The target is a DnaJ domain-containing protein from Parasphingopyxis, possibly a single domain of it.

Target sequence: MPVAEARELLGVPDDADQETIRAAHRRLIAKVHPDAGGSVELARRVNAAREILLSEARNHVPERHD

Starting binder: SKKLDEILERLRNGDGEIADIMDDFFDELASVAKAHEDTELGKALSDAAIRVQIILYGKLERGDPNLKADFEKYILEMKAMVALVEN

This is the structural model for those sequences.
Amino acid sequence: MPVAEARELLGVPDDADQETIRAAHRRLIAKVHPDAGGSVELARRVNAAREILLSEARNHVPERHD
Amino acid sequence: SKKLDEILERLRNGDGEIADIMDDFFDELASVAKAHEDTELGKALSDAAIRVQIILYGKLERGDPNLKADFEKYILEMKAMVALVEN
Repeated sequence: MPVAEARELLGVPDDADQETIRAAHRRLIAKVHPDAGGSVELARRVNAAREILLSEARNHVPERHD
Repeated sequence: SKKLDEILERLRNGDGEIADIMDDFFDELASVAKAHEDTELGKALSDAAIRVQIILYGKLERGDPNLKADFEKYILEMKAMVALVEN
């Protein structure tokens, strides 16, 4: 899943911090109906989006230059 | 797993926000399931973890008064499943 798609799926801005990403994820998972067909597949997509965006947020930590 | 024991102790001691403890719990389950993704038990753990995730975040959002007790029960149940998956 592209990063831009993950942002659209979670409904977060380009500059969302980790807490914003986690809060958006929790709200979306809470709306998944546990008995609905496809609920596990929907939750997997929401989880994947969260992982992509949290991984990106970690990689934007300033690095030591040489 | 040591991570699940630590998570259980944090919950029992009220150490931190319950939402953050839940995030860490499901991160650990996802990590274990990923490490065993080619096995039927790892796939079963992944599916079970996601079903529990849906239940618990629903309870968190609604302010269900049984959230802490239910979360503790799921930690213990998933600990047993992780033990089967890891050997």

All structures and binding effects here are computed predictions, not experimental measurements.

The first design, D27L/I50V, is predicted to fall far short of the starting binder. In binder helix 2, Asp27 forms salt bridges with the target's Arg22 and Arg50; leucine merely rests against Arg50 and Leu54, although binder Asp24 picks up Arg22. In helix 3, Val50 keeps isoleucine's contacts with target Val40 and Arg44, but binder Tyr57 loses target Ala30. Lost charge pairing and thinner packing could both contribute.

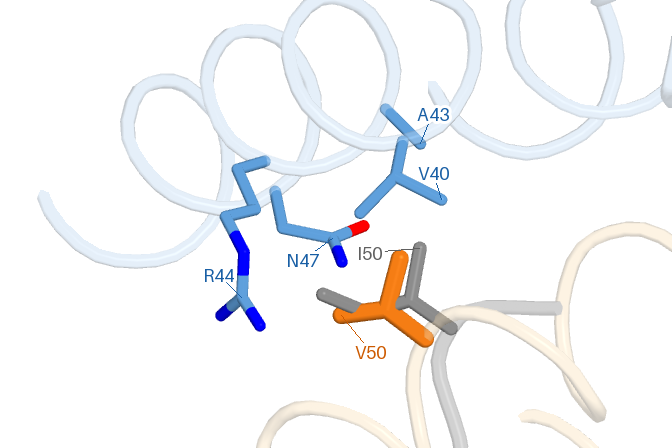
I50V beside target Val40, Ala43, Arg44 and Asn47, with the old side chain gray, the new one orange and target residues blue. These views use one predicted model apiece and draw its polar contacts as dashes; the text follows the consensus of the predictions, so the two can differ.

Predicted affinity after D23E/I50L drops sharply. Asp23 normally bridges the target's Arg22 and Arg26, but this variant cannot be placed reliably on the target. Both substitutions preserve chemical character, so side-chain length or branching may matter at one or both sites.

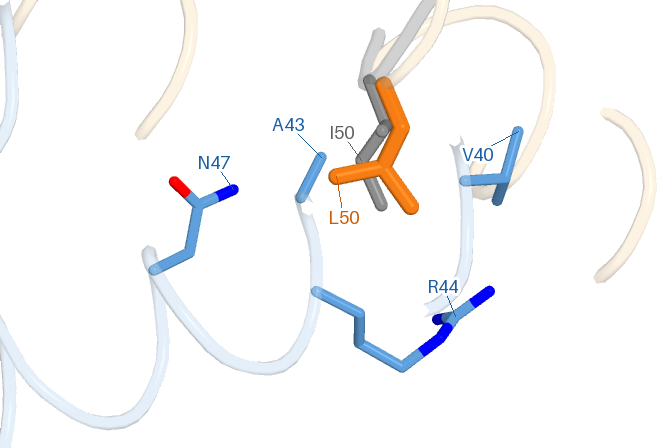
I50L with target Val40, Ala43, Arg44 and Asn47.

The computed verdict on I50G/G58W is much weaker binding. No dependable complex emerges. Glycine removes the Ile50 packing and may loosen helix 3, while tryptophan adds bulk where Gly58 only grazes target Ala30.

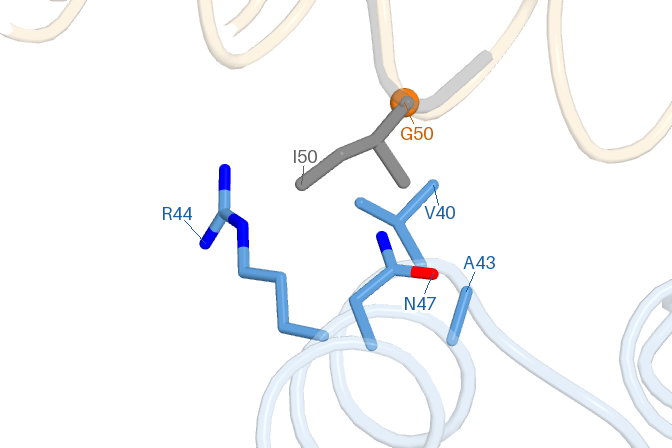
I50G with target Val40, Ala43, Arg44 and Asn47.

If K3E/A69S is introduced, binding is expected to improve. These residues, in binder helices 1 and 4, make no persistent target contact before or after, so the interface does not explain the gain. An effect on the binder's fold or overall charge is possible. This design becomes the current lead.

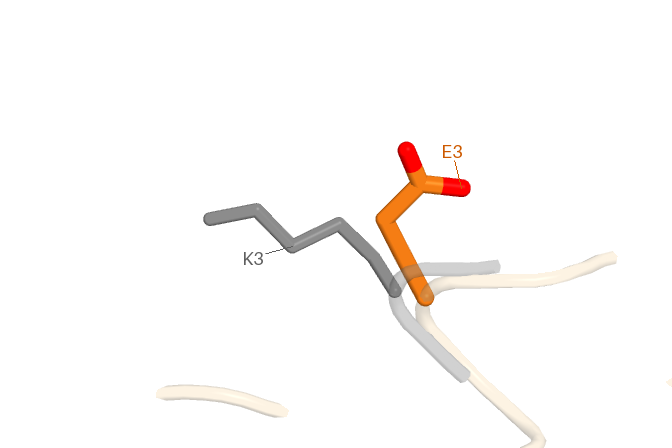
K3E, with no target residue near enough to draw.

The V52L substitution reduces predicted affinity. Although position 52 lies in helix 3, neither side chain engages the target consistently. The larger leucine may disturb the binder's own packing.

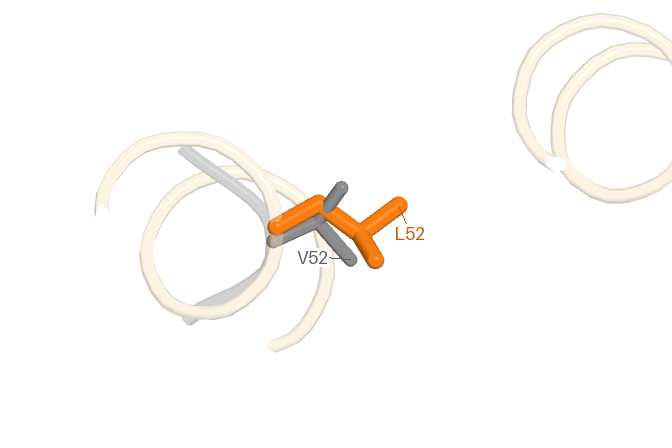
V52L, with no target residue near enough to draw.

With Q53A, the modelled interaction is strongly disfavoured. Binder Gln53 lies against target Ile29 and hydrogen-bonds to Asn47, and with alanine the binding mode becomes uncertain. This lone substitution suggests that glutamine's reach and terminal amide help hold the interface together.

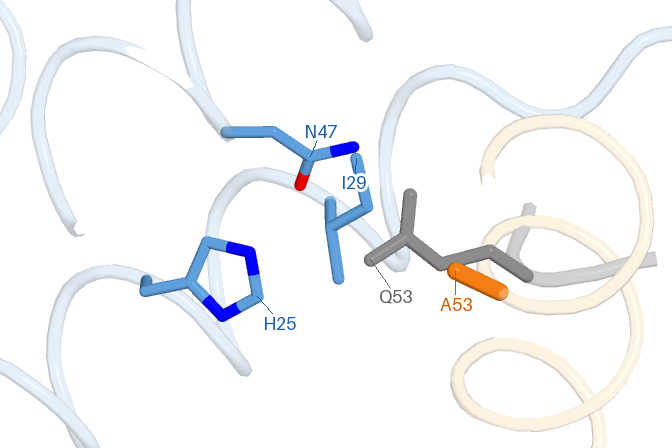
Q53A with target His25, Ile29 and Asn47.

D47S is predicted to roughly match the current lead. Binder Asp47 forms a salt bridge with target Arg44, which serine only brushes. That bridge apparently contributes little, and the lead keeps aspartate.

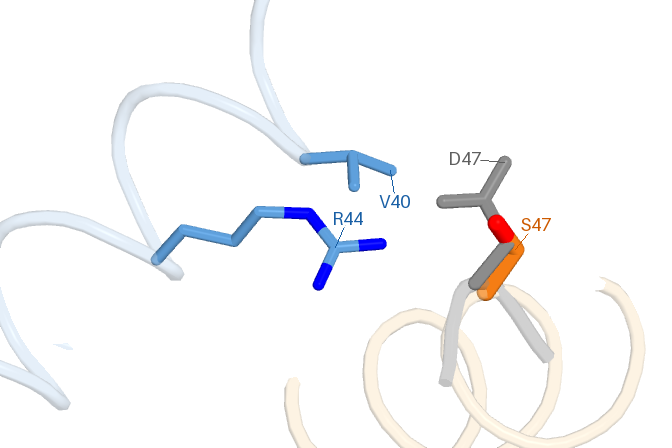
D47S with target Val40 and Arg44.

Computed affinity after Q53H/G58F is greatly reduced. The docking is too uncertain to assign new contacts. Histidine may be unable to copy the contacts of Gln53 with target Ile29 and Asn47, and phenylalanine may crowd target Ala30; the two effects cannot be separated.

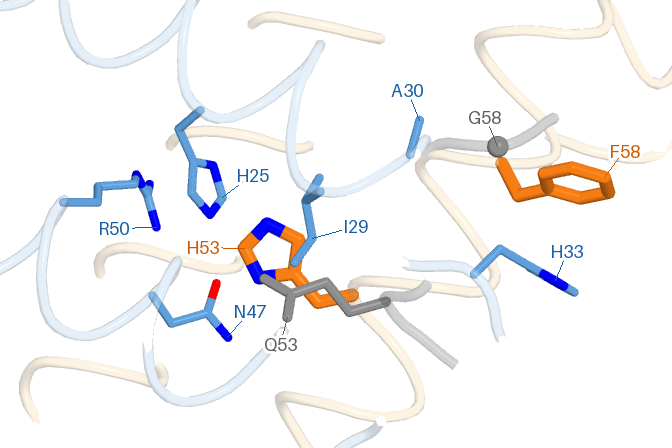
Q53H/G58F with target His25, Ile29, Ala30, His33, Asn47 and Arg50.

For E61D, the prediction is improved binding. Both acids sit against target Ala30 from binder helix 3, so no new contact accounts for the difference. The shorter side chain may simply be easier to accommodate. Asp61 joins the current lead.

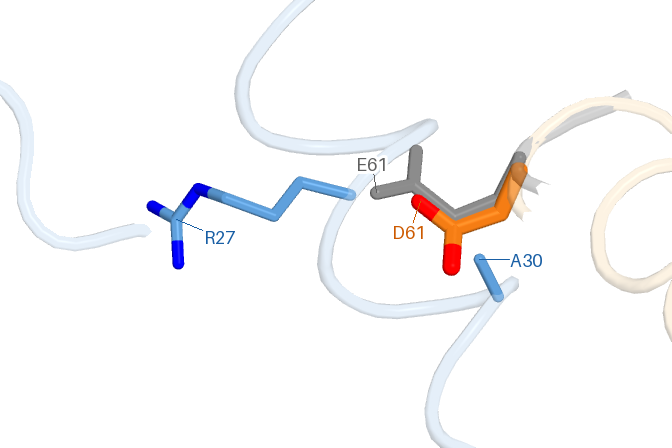
E61D with target Arg27 and Ala30.

Introducing D47E/I55Q is expected to strengthen binding. In the current lead, Asp47 only skims target Val40 and Arg44, whereas glutamate's extra methylene lets it settle on Val40. Gln55 makes glancing contact with the target's loop at Pro34, where isoleucine had no lasting partner. Either could supply the gain, and both are carried forward.

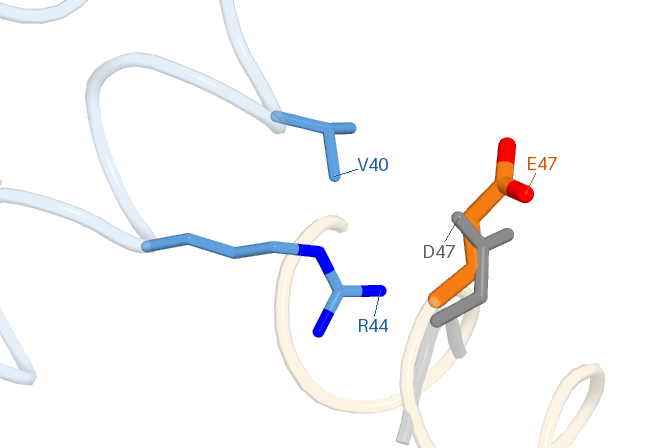
D47E with target Val40 and Arg44.

The E47R substitution lowers predicted affinity. Arginine gives up the packing on target Val40 and just reaches Arg44. Since serine was tolerated here, an acid is not essential, but a positive charge near the target's arginine probably adds to the cost of the lost packing.

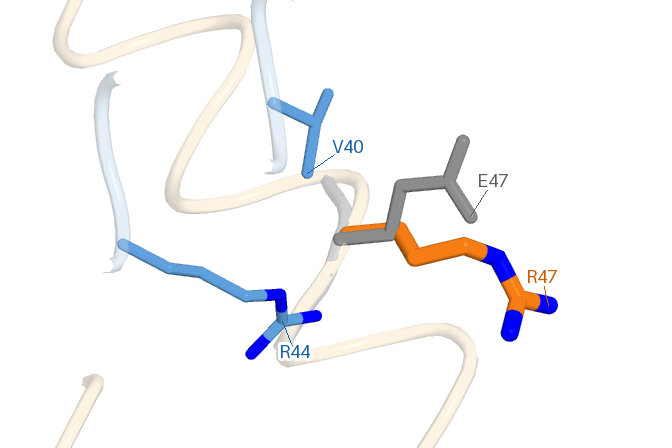
E47R with target Val40 and Arg44.

Under A19K/E47V, the computed interaction is heavily disfavoured. No trustworthy arrangement of the two chains is found. Ala19, in binder helix 2, nestles against target Arg26, where lysine would bring both bulk and like charge. Valine may also be too short to replace Glu47 on target Val40.

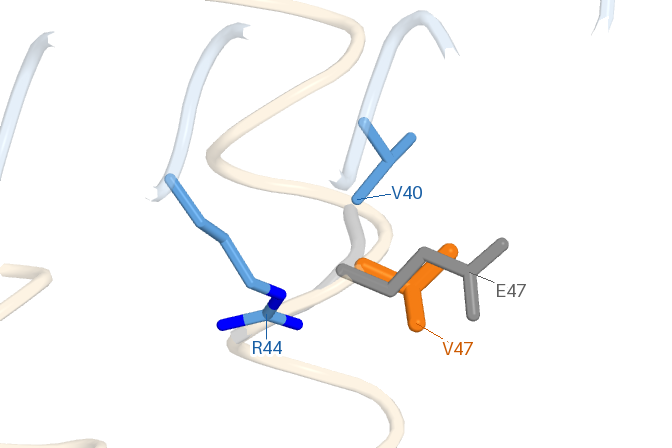
E47V, laid onto the earlier design's pose, with target Val40 and Arg44.

D20N/Q53N is predicted to perform far below the current lead. Asn20 trades a salt bridge with target Arg26 for a hydrogen bond, though it also removes a like charge near target Glu19. The shorter Asn53 still hydrogen-bonds to target Asn47 but no longer packs against Ile29. Binder Tyr57 gains target His25, while Glu47 loses target Val40 and Ile54 loses target Val32 and Pro34, suggesting that helix 3 sits differently.

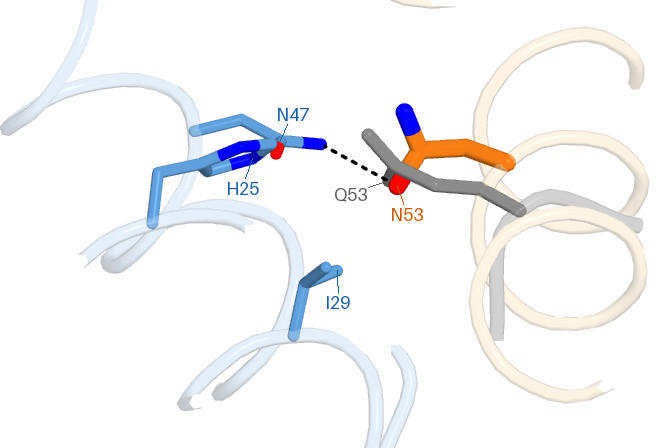
Q53N with target His25, Ile29 and Asn47.

Modelled affinity after S46Y/I54S falls steeply. Tyr46 leans on target Arg44 in place of serine's hydrogen bond. Ile54 fills a largely nonpolar patch formed by target Val32, Pro34, Ser39 and Ala43; serine instead hydrogen-bonds to the Val32 backbone and contacts His33. Binder Ile50 exchanges target Arg44 for Ala43, and binder Glu47 and Arg51 both leave target Val40. The new contacts seem a poor return for the lost packing.

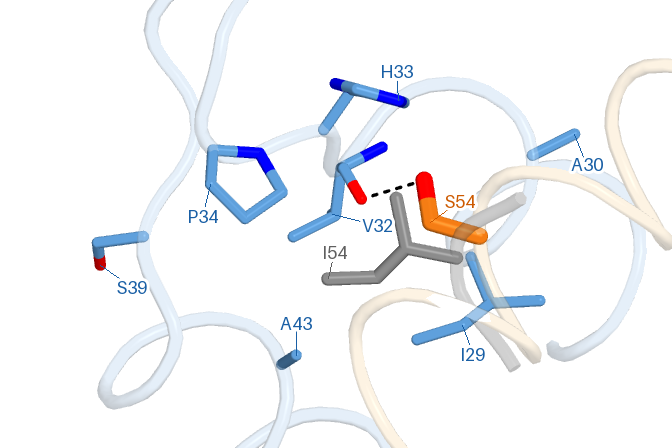
I54S with target Ile29, Ala30, Val32, His33, Pro34, Ser39 and Ala43.

The computed verdict on Q55M/Y57W is a large loss of binding. Met55 drops the faint contact with target Pro34, while Trp57 covers the same target residues as tyrosine: Arg26, Ile29 and Ala30. The contacts do not explain so large an effect, though the bigger indole may fit that surface less well.

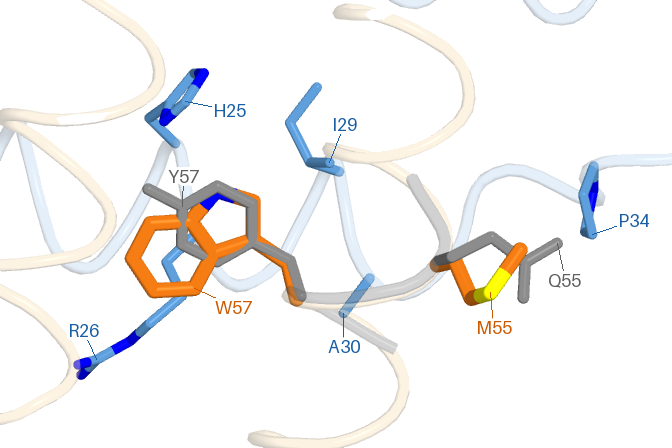
Y57W/Q55M with target His25, Arg26, Ile29, Ala30 and Pro34.

If S46Y/R51F is introduced, binding is expected to weaken greatly. Tyr46 again replaces the hydrogen bond to target Arg44 with packing, and Phe51 fails to keep arginine's contact with target Val40. As in the other Tyr46 design, binder Glu47 leaves Val40 and Ile50 leaves Arg44; here Ile54 also loses target Ser39. The shared losses suggest that tyrosine displaces helix 3, although it is never tested alone.

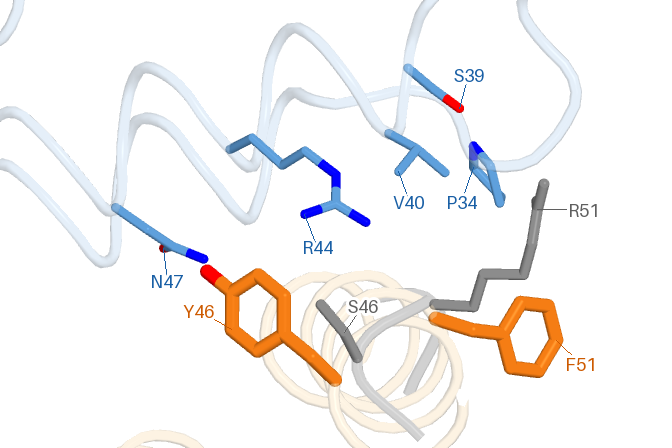
S46Y/R51F with target Pro34, Ser39, Val40, Arg44 and Asn47.

The Q55D/D61S pair is about neutral for predicted affinity. Asp55 has no stable target partner, and Ser61 keeps only a trace of the contact with target Ala30. Unless their effects cancel, neither the touch on target Pro34 nor the charge at binder position 61 matters much. The current lead is unchanged.

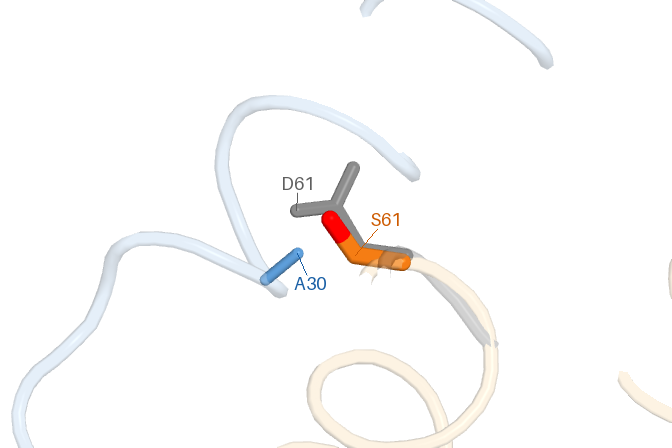
D61S with target Ala30.

The best design overall is K3E/D47E/I55Q/E61D/A69S, predicted to bind far better than the starting binder, with a confidently modelled interface.

Its sequence: SKELDEILERLRNGDGEIADIMDDFFDELASVAKAHEDTELGKALSEAAIRVQIQLYGKLDRGDPNLKSDFEKYILEMKAMVALVEN

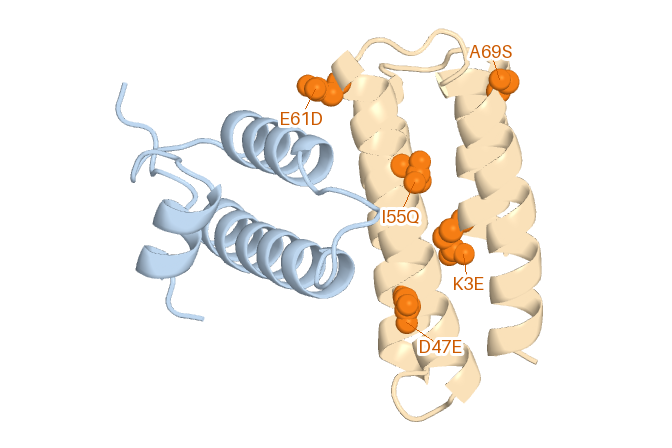
The final complex, with the target pale blue, the binder pale orange and side chains that differ from the start as orange spheres.

Against this target, the predictions favour a closely fitted helix 3 supported by an acidic helix 2. Binder Gln53 has the clearest individual support, being long enough to pack on target Ile29 while hydrogen-bonding to Asn47. Around it, the favoured residues are Ile50 against target Val40 and Arg44, Ile54 in the patch by the target's Val32 and Pro34, and Tyr57 across target Arg26, Ile29 and Ala30. Small, polar Ser46 bonds to target Arg44, and the long Glu47 and Arg51 lie on target Val40. On helix 2, Ala19 leaves room for target Arg26, Asp20 and Asp23 pair with that arginine, and Asp27 pairs with target Arg50 despite nearby Glu51. Most of these preferences rest on paired substitutions, so their individual weights are uncertain.

The predictions argue against positive charge at binder position 47 and probably 19, aromatic bulk at 46, 51 and 58, leucine at 52, and reshaping 50, 53, 54 or 57, even conservatively. The gains come from leaving that core intact and adjusting its margins, with aspartate preferred to glutamate at 61, and from the K3E/A69S pair away from the interface.